The target is the bacterial outer membrane lipoprotein Blc.

Target sequence: MKQALATLTLALLLTACGGPVREGDTPATVEHVDLARYTGTWHEIAKIPNRFQARCVADTTATYTQSEDGRIDVLNRCRVEGGEYDQAHGVARVVDTDTNAKLEVSFVHFLGRQWFWGDYWVIGLAEDYSWVVVGHPERTYGWVLASNRDLGDEATGRIEQILVENGYEIEKFVESPGQE

Starting binder: MAAPFGFDDDDDDDDFDDDELVEVLLAMARYFIENEASDYAFFTVMEPLLKVAKRQGSDELYEILKDLMIQYFEKRGDSGAEEYIDDFFADFED

The two are predicted to dock like this:
């Protein structure tokens, strides 16, 4: 039903009318993220396909919880073929404490340490935290997440505008199926 | 939702030569197979190994990586593993 993320190719008639500040040739992050409000479970609405999620067929979620050491616990879950759920535990840390919008995430725990920290940039965020756009400095990854899967036309339009303004190719995003 | 990045890309481990780096990454991959780590953890380690195999033109390392991928998916009992394996190595040529 909502194929607008995949089919809105070149509504780039839109002039760039204000938005987050871009630094160089990378996406711009939002000005501030309240981490307490960011915690909880997010449903994946759409993503740029990636190898780490290649087995995910439906009902993909990310759950973020603040830990006592100031980091963020990450639990990614998705349904795979056969109806079972896979999960991945990771840790996120804030890189830019002025905004809390540039984070790094690691899913590799080995010899008592976390290794291989990947960039996690919040480049769009609803005022009520009902949806978020997660990007990457090289634009090789991207996600649209929401607290409730039912995004309206206004939210969808804002998300697409954010992606275009930040140099993303909207057609690379694939809708992520929910339950059933 | 985050894409992990490679630990070994050009940064701060000049203390390892390529052979030592490959040995460490292979040890991590085997550990993850034995302990049923997530796809995120396993593929994070496999990506830099594939980059090394490509850079060196090493058919031997490629075969080792294919075998590890097979072992990983056999441990999980995943039907359709062949497609995931093909996709992983297909992107290497680009």
């Amino acid at each position: 039903m909502k194929q607008a993320l995949a089919t809105l190719t070149l509504a780039l008639l839109l002039t760039a009318c204000g938005g987050p500040v871009r630094e160089g040739d990378t996406p711009a992050t939002v000005e501030h993220v309240d981490l307490a409000r960011y915690t909880g479970t997010w449903h994946e609405i759409a993503k740029i396909p990636n190898r780490f999620q290649a087995r995910c067929v439906a009902d993909t979620t990310a759950t973020y919880t603040q830990s006592e050491d100031g980091r963020i616990d990450v639990l990614n879950r998705c349904r795979v073929e056969g109806g079972e759920y896979d999960q991945a535990h990771g840790v996120a840390r804030v890189v830019d404490t002025d905004t809390n919008a540039k984070l790094e995430v690691s899913f590799v725990h080995f010899l008592g340490r976390q290794w291989f920290w990947g960039d996690y940039w919040v480049i769009g965020l609803a005022e009520d935290y009902s949806w978020v756009v997660v990007g990457h400095p090289e634009r090789t990854y991207g996600w649209v997440l929401a607290s409730n899967r039912d995004l309206g036309d206004e939210a969808t339009g804002r998300i697409e505008q954010i992606l275009v303004e930040n140099g993303y190719e909207i057609e690379k995003f694939v809708e992520s199926p929910g339950q059933e | 939702m985050a894409a992990p990045f490679g630990f070994d890309d050009d940064d701060d481990d000049d203390d390892f030569d390529d052979d030592e780096l490959v040995e460490v990454l292979l040890a991590m991959a085997r550990y993850f197979i034995e302990n049923e780590a997530s796809d995120y953890a396993f593929f994070t380690v496999m990506e830099p190994l594939l980059k090394v195999a490509k850079r060196q033109g090493s058919d031997e390392l490629y075969e080792i990586l294919k075998d590890l991928m097979i072992q990983y998916f056999e441990k999980r009992g995943d039907s359709g593993a062949e497609e995931y394996i093909d996709d992983f190595f297909a992107d290497f040529e680009d």

Every structure and every gain or loss in binding described here is a computed prediction, untested by experiment.

## Round 1

What happens when the binder gets tryptophan in place of Met1, phenylalanine in place of Asp39, tyrosine in place of Glu47 and histidine in place of Asp91? By the model, it is less likely to bind, so the starting sequence remains the working design. The three acids formed salt bridges with the target's Arg55 and Arg51, which their replacements cannot do. Trp1 also loses methionine's backbone hydrogen bonds to the target's Tyr64 and Asn76. Any of these losses could contribute.

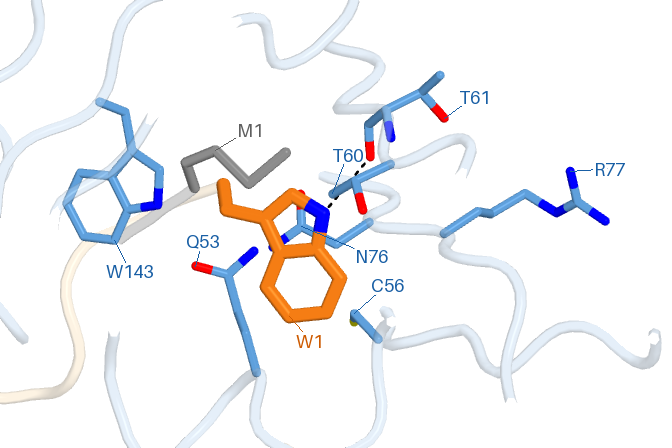
Tryptophan in place of Met1 near the target's Thr60, Asn76 and Trp143, with the old side chain gray, the new one orange and target residues blue. Each close-up shows one of several predicted models, with close polar atoms joined by dashes; the discussion ignores those that don't recur across predictions.

## Round 2

How about asparagine in place of Asp8 and isoleucine in place of Tyr84? The model rates this pair more likely to bind, and both carry forward. Position 8 has no lasting contact before or after, while Ile84, in the fourth helix, keeps the target's Ala54 but lets go of Arg55. These contacts don't explain the gain.

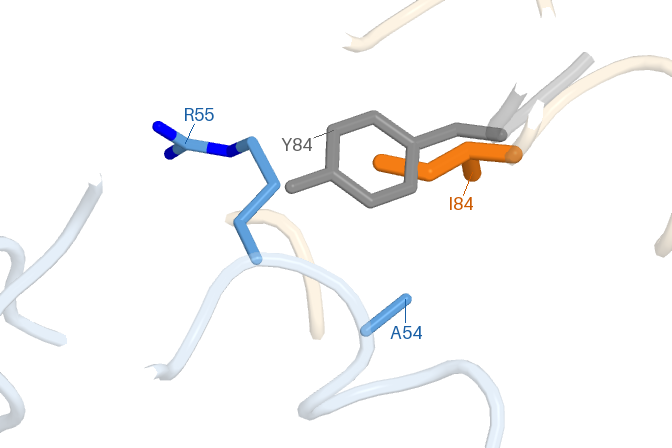
Isoleucine in place of Tyr84, with the target's Ala54 and Arg55.

## Round 3

What do leucine in place of Val24 and alanine in place of Phe43 do? Predicted binding becomes far less likely, with no reliable placement on the target, and both are dropped. Val24 had no regular partner, but Phe43, in the second helix, lay against the target's Arg51 and Phe52. Alanine is probably too small to cover that surface.

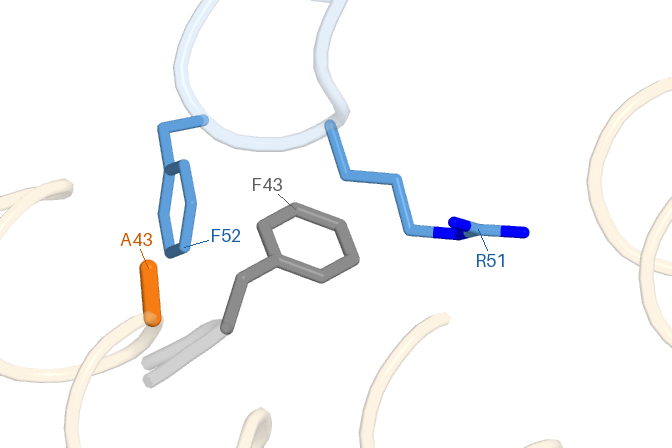
Alanine in place of Phe43, overlaid on the earlier pose beside the target's Arg51 and Phe52.

## Round 4

What about methionine in place of Pro4, glycine in place of Asp12, leucine in place of Val24 and valine in place of Arg76? Binding is more likely, by the model, and all four join the working design.

The binder shifts position. Leu24, in the first helix, reaches the target's hydrophobic Phe110 and Trp115. Val76 rests against the target's Arg55, where arginine had put two positive charges close together. Positions 4 and 12 make no stable contact. The credit can't be divided, but leucine's presence here points to Ala43 as the trouble in round 3.

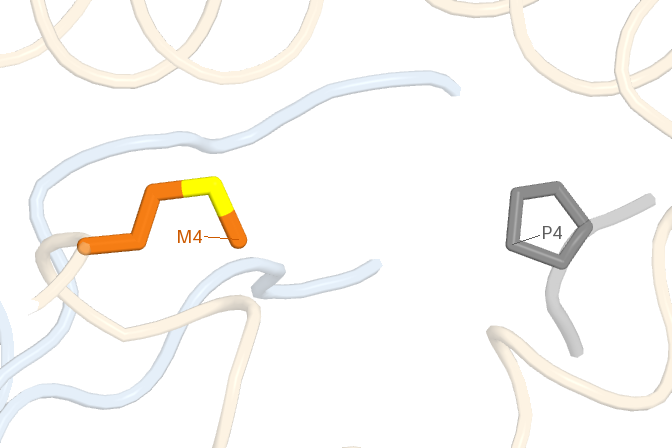
Methionine in place of Pro4, with the old binder overlaid on the new pose and no target residue near enough to draw.

## Round 5

What follows from isoleucine in place of Tyr40, isoleucine in place of Val45 and aspartate in place of Glu47? The predicted chance of binding is about the same, so none is kept. Ile40 retains the target's Phe52 and Phe107 but gives up Ala88 and a hydrogen bond to Asn76. Ile45 still meets the target's Val108, and Asp47 preserves the bridge to Arg51.

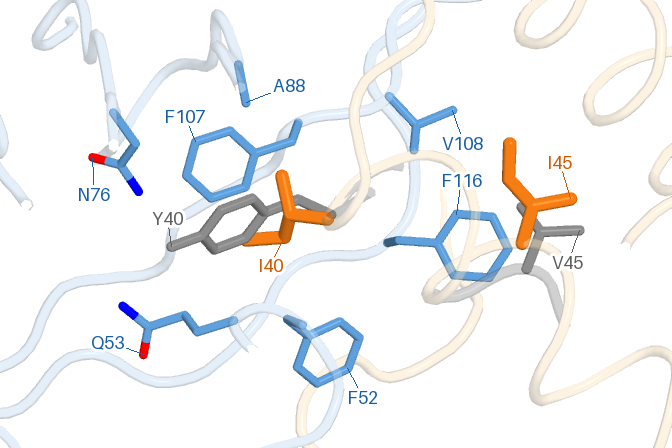
Isoleucines in place of Tyr40 and Val45, with target residues including Phe52, Phe107 and Val108.

## Round 6

And serine in place of Ala3, leucine in place of Phe32 and isoleucine in place of Tyr40? This version is more likely to bind, by the model, and becomes the working design. Ser3 only grazes the target, as alanine did, and Leu32 loses the target's Val108. Ile40 behaves as before, while the binder's Phe5 gains the target's Val105. Since Ile40 also appeared in a neutral round, it can't claim the improvement alone.

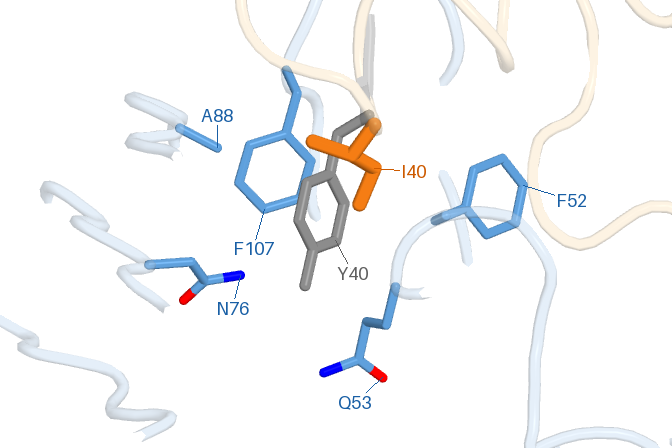
Isoleucine in place of Tyr40, with the target's Phe52, Asn76 and Phe107.

## Round 7

How does the binder fare with glutamine in place of Asp39, glycine in place of Val45 and tryptophan in place of Glu47? The model finds it less likely to bind, and the changes are discarded. The salt bridges to the target's Arg55 and Arg51 vanish, though Gln39 hydrogen-bonds to that Arg51's backbone. Gly45 largely abandons the target's Val108 and Phe116, and glycine may also loosen the helix.

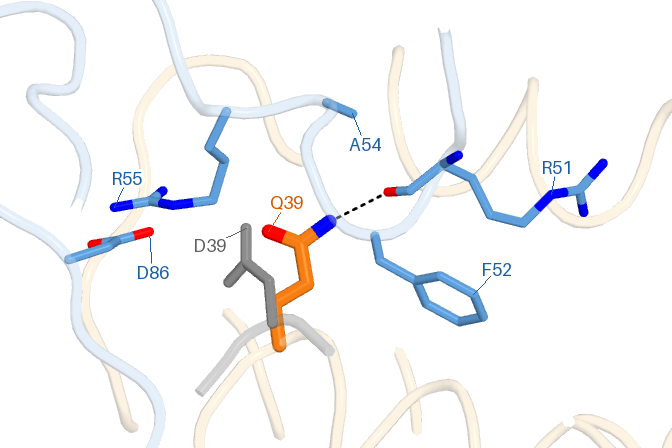
Glutamine in place of Asp39, near the target's Arg51, Arg55 and Asp86.

## Round 8

What comes of lysine in place of Asp9 and glutamates in place of Ala27 and Tyr31? The binder is about as likely to bind, by the model, and the working design stands. Lys9 trades a salt bridge to the target's Arg113 for bridges to Glu104 and Asp119, while the binder's Asn8 loses its hydrogen bonds. Both glutamates still touch the target's Phe110, suggesting that contact tolerates polar side chains.

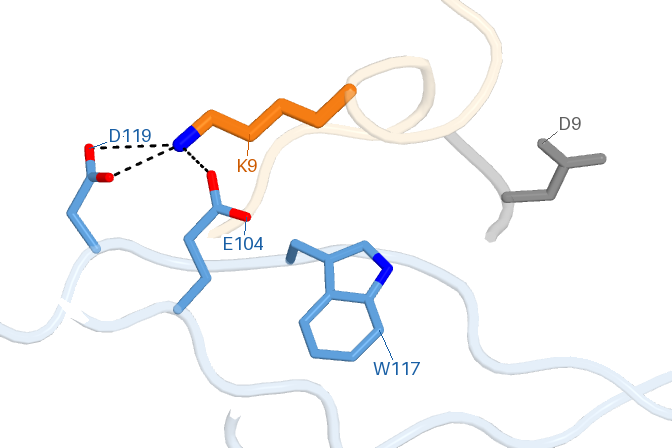
Lysine in place of Asp9, with the old binder overlaid on the new pose, near the target's Glu104 and Asp119.

## Round 9

What about asparagine in place of Ala2, tryptophans in place of Phe5 and Asp10, and glutamate in place of Phe73? Together they make binding less likely in the model, and none stays. Asn2 loses a backbone hydrogen bond to the target's Tyr141, and the bulkier Trp5 swaps Phe116 and Gly118 for Tyr141 and Trp143. Trp10 forfeits the bridge to the target's Arg71 and hydrogen bonds to Gln114. Glu73 leaves the target's Arg55 despite their opposite charges.

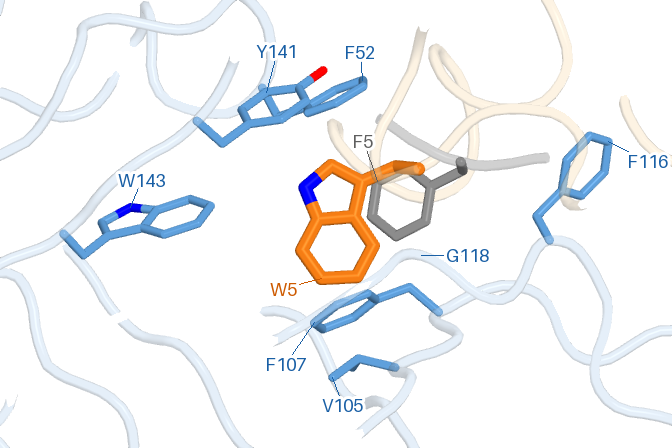
Tryptophan in place of Phe5, among the target's Phe52, Val105, Phe107 and Trp143.

## Round 10

What happens with asparagine in place of Ser3, histidine in place of Tyr31 and methionine in place of Glu47? The binder is far less likely to bind, by the model, which cannot dock it convincingly, so all three are set aside. Ser3 made little contact, and Tyr31 leaned on the target's Phe110. Losing Glu47's charge beside the target's Arg51 is a plausible contributor.

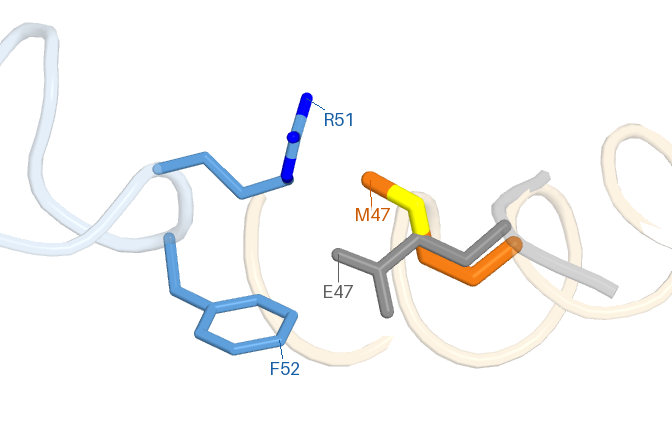
Methionine in place of Glu47, overlaid on the earlier pose with the target's Arg51 and Phe52.

## Round 11

How about lysine in place of Asp9, aspartate in place of Tyr31 and glycine in place of Asp39? The modelled likelihood of binding hardly moves, and nothing carries forward. Lys9 finds no partner this time, and Asp31 still touches the target's Phe110. Gly39 loses the bridge to the target's Arg55 but keeps a backbone hydrogen bond to Asp86, with no like charges clashing. The bridges from positions 9 and 39 thus look dispensable.

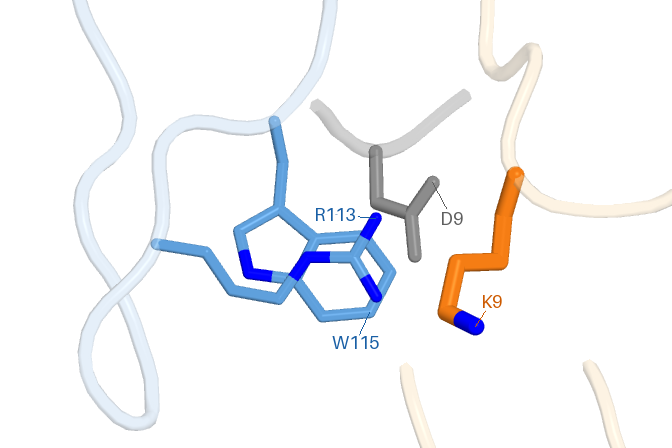
Lysine in place of Asp9, with the old binder overlaid on the new pose, beside the target's Arg113 and Trp115.

## Round 12

What do alanine in place of Leu21 and aspartate in place of Glu47 do? Binding is about as likely as before, by the model, so the working design is unchanged. Position 21 has no consistent target contact either way. The shorter Asp47 no longer reaches the target's Phe52 but still pairs with Arg51, suggesting charge matters more than length.

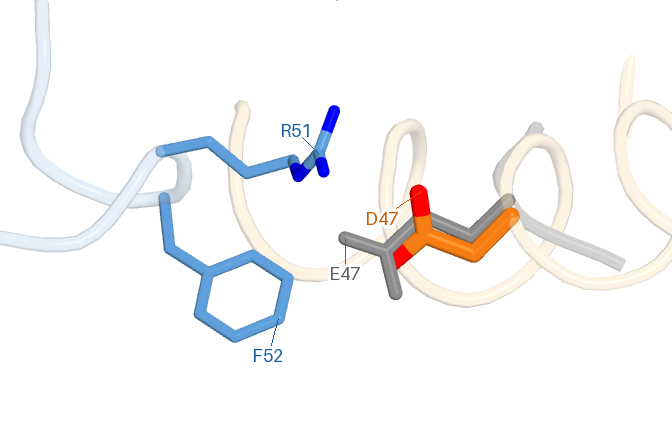
Aspartate in place of Glu47, with the target's Arg51 and Phe52.

## Round 13

What about asparagine in place of Met4, valine in place of Asp9, leucine in place of Asp14 and tryptophan in place of Met28? The model judges binding far less likely and finds no trustworthy arrangement, so the set is dropped. Met4 had by now settled among the target's Phe52, His136, Tyr141 and Trp143, an aromatic setting that probably suits asparagine poorly. Trp28 might also crowd the target's Phe110 and Trp115, where methionine fitted.

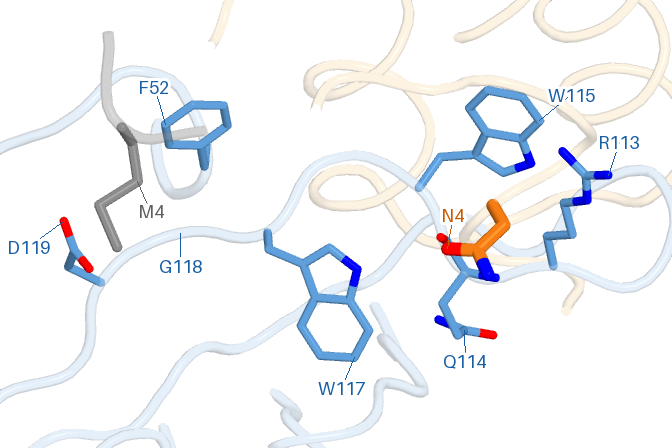
Asparagine in place of Met4, overlaid on the earlier pose, with target residues including Phe52, Trp117 and Gly118.

## Round 14

What follows from isoleucine in place of Asp10, tryptophan in place of Tyr31 and phenylalanine in place of Glu47? Predicted binding is far less likely, the binder's position is uncertain, and none is retained. The acids that paired with the target's Arg71 and Arg51 both become hydrophobic, which may leave those charges unpartnered. Trp31 also adds bulk near the target's Phe110.

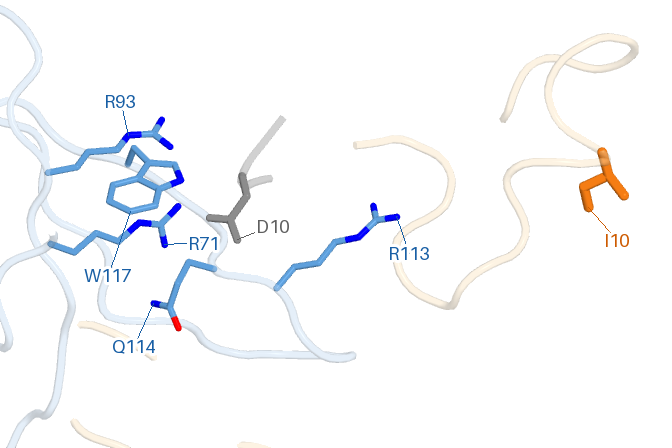
Isoleucine in place of Asp10, overlaid on the earlier pose near the target's Arg71, Arg113 and Gln114.

## Round 15

And glutamate in place of Asn8, threonine in place of Ile40 and aspartate in place of Glu47? By the model, this binder is far less likely to bind and has no dependable placement, so the working design stays. Asp47 was tolerated earlier, which shifts suspicion to the others. Asn8 hydrogen-bonded to the target's backbone at Phe116 and Trp117, and the smaller, polar Thr40 may cover the target's Phe52 and Phe107 poorly.

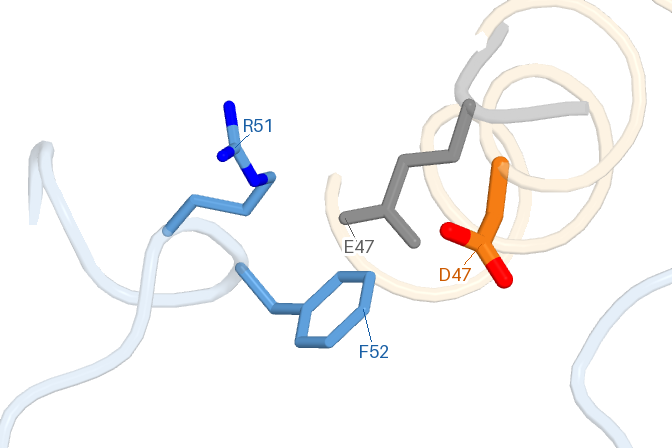
Aspartate in place of Glu47, overlaid on the earlier pose beside the target's Arg51 and Phe52.

## What Blc wants

The best design is the one from round 6, carrying the changes of rounds 2, 4 and 6. By the model, it is far more likely to bind than the start, and its interface is confidently predicted.

Final binder: MASMFGFNDDDGDDDFDDDELVELLLAMARYLIENEASDIAFFTVMEPLLKVAKRQGSDELYEILKDLMIQYFEKVGDSGAEEIIDDFFADFED

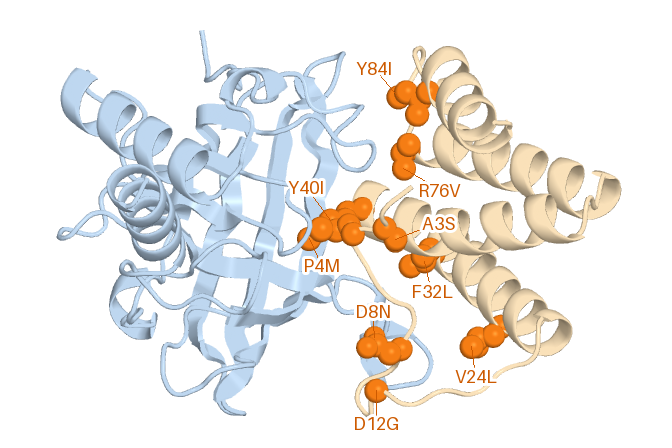
The final complex, with the target pale blue, the binder pale orange and side chains that differ from the start as orange spheres.

The predictions favor hydrophobic coverage of Blc's aromatic residues. The binder's Met4, Phe5, Ile40 and Phe43 surround the target's Phe52, with Phe5 and Ile40 also covering Phe107. The binder's Leu24 and Met28 meet the target's Phe110 and Trp115, and its Val45 meets Val108 and Phe116. The binder's opening loop adds hydrogen bonds to the target's backbone from Gln114 to Trp117.

They also favor acids at binder positions 10 and 47, facing the target's Arg71 and Arg51, and an uncharged residue at binder position 76, beside Arg55. Positions 9, 31 and 39 allow some variety.

Avoid removing those acids, shrinking the binder's hydrophobic residues at 4, 40, 43 and 45, or adding tryptophan for bulk alone. Every variant that did so was predicted less likely to bind, though always with other changes alongside.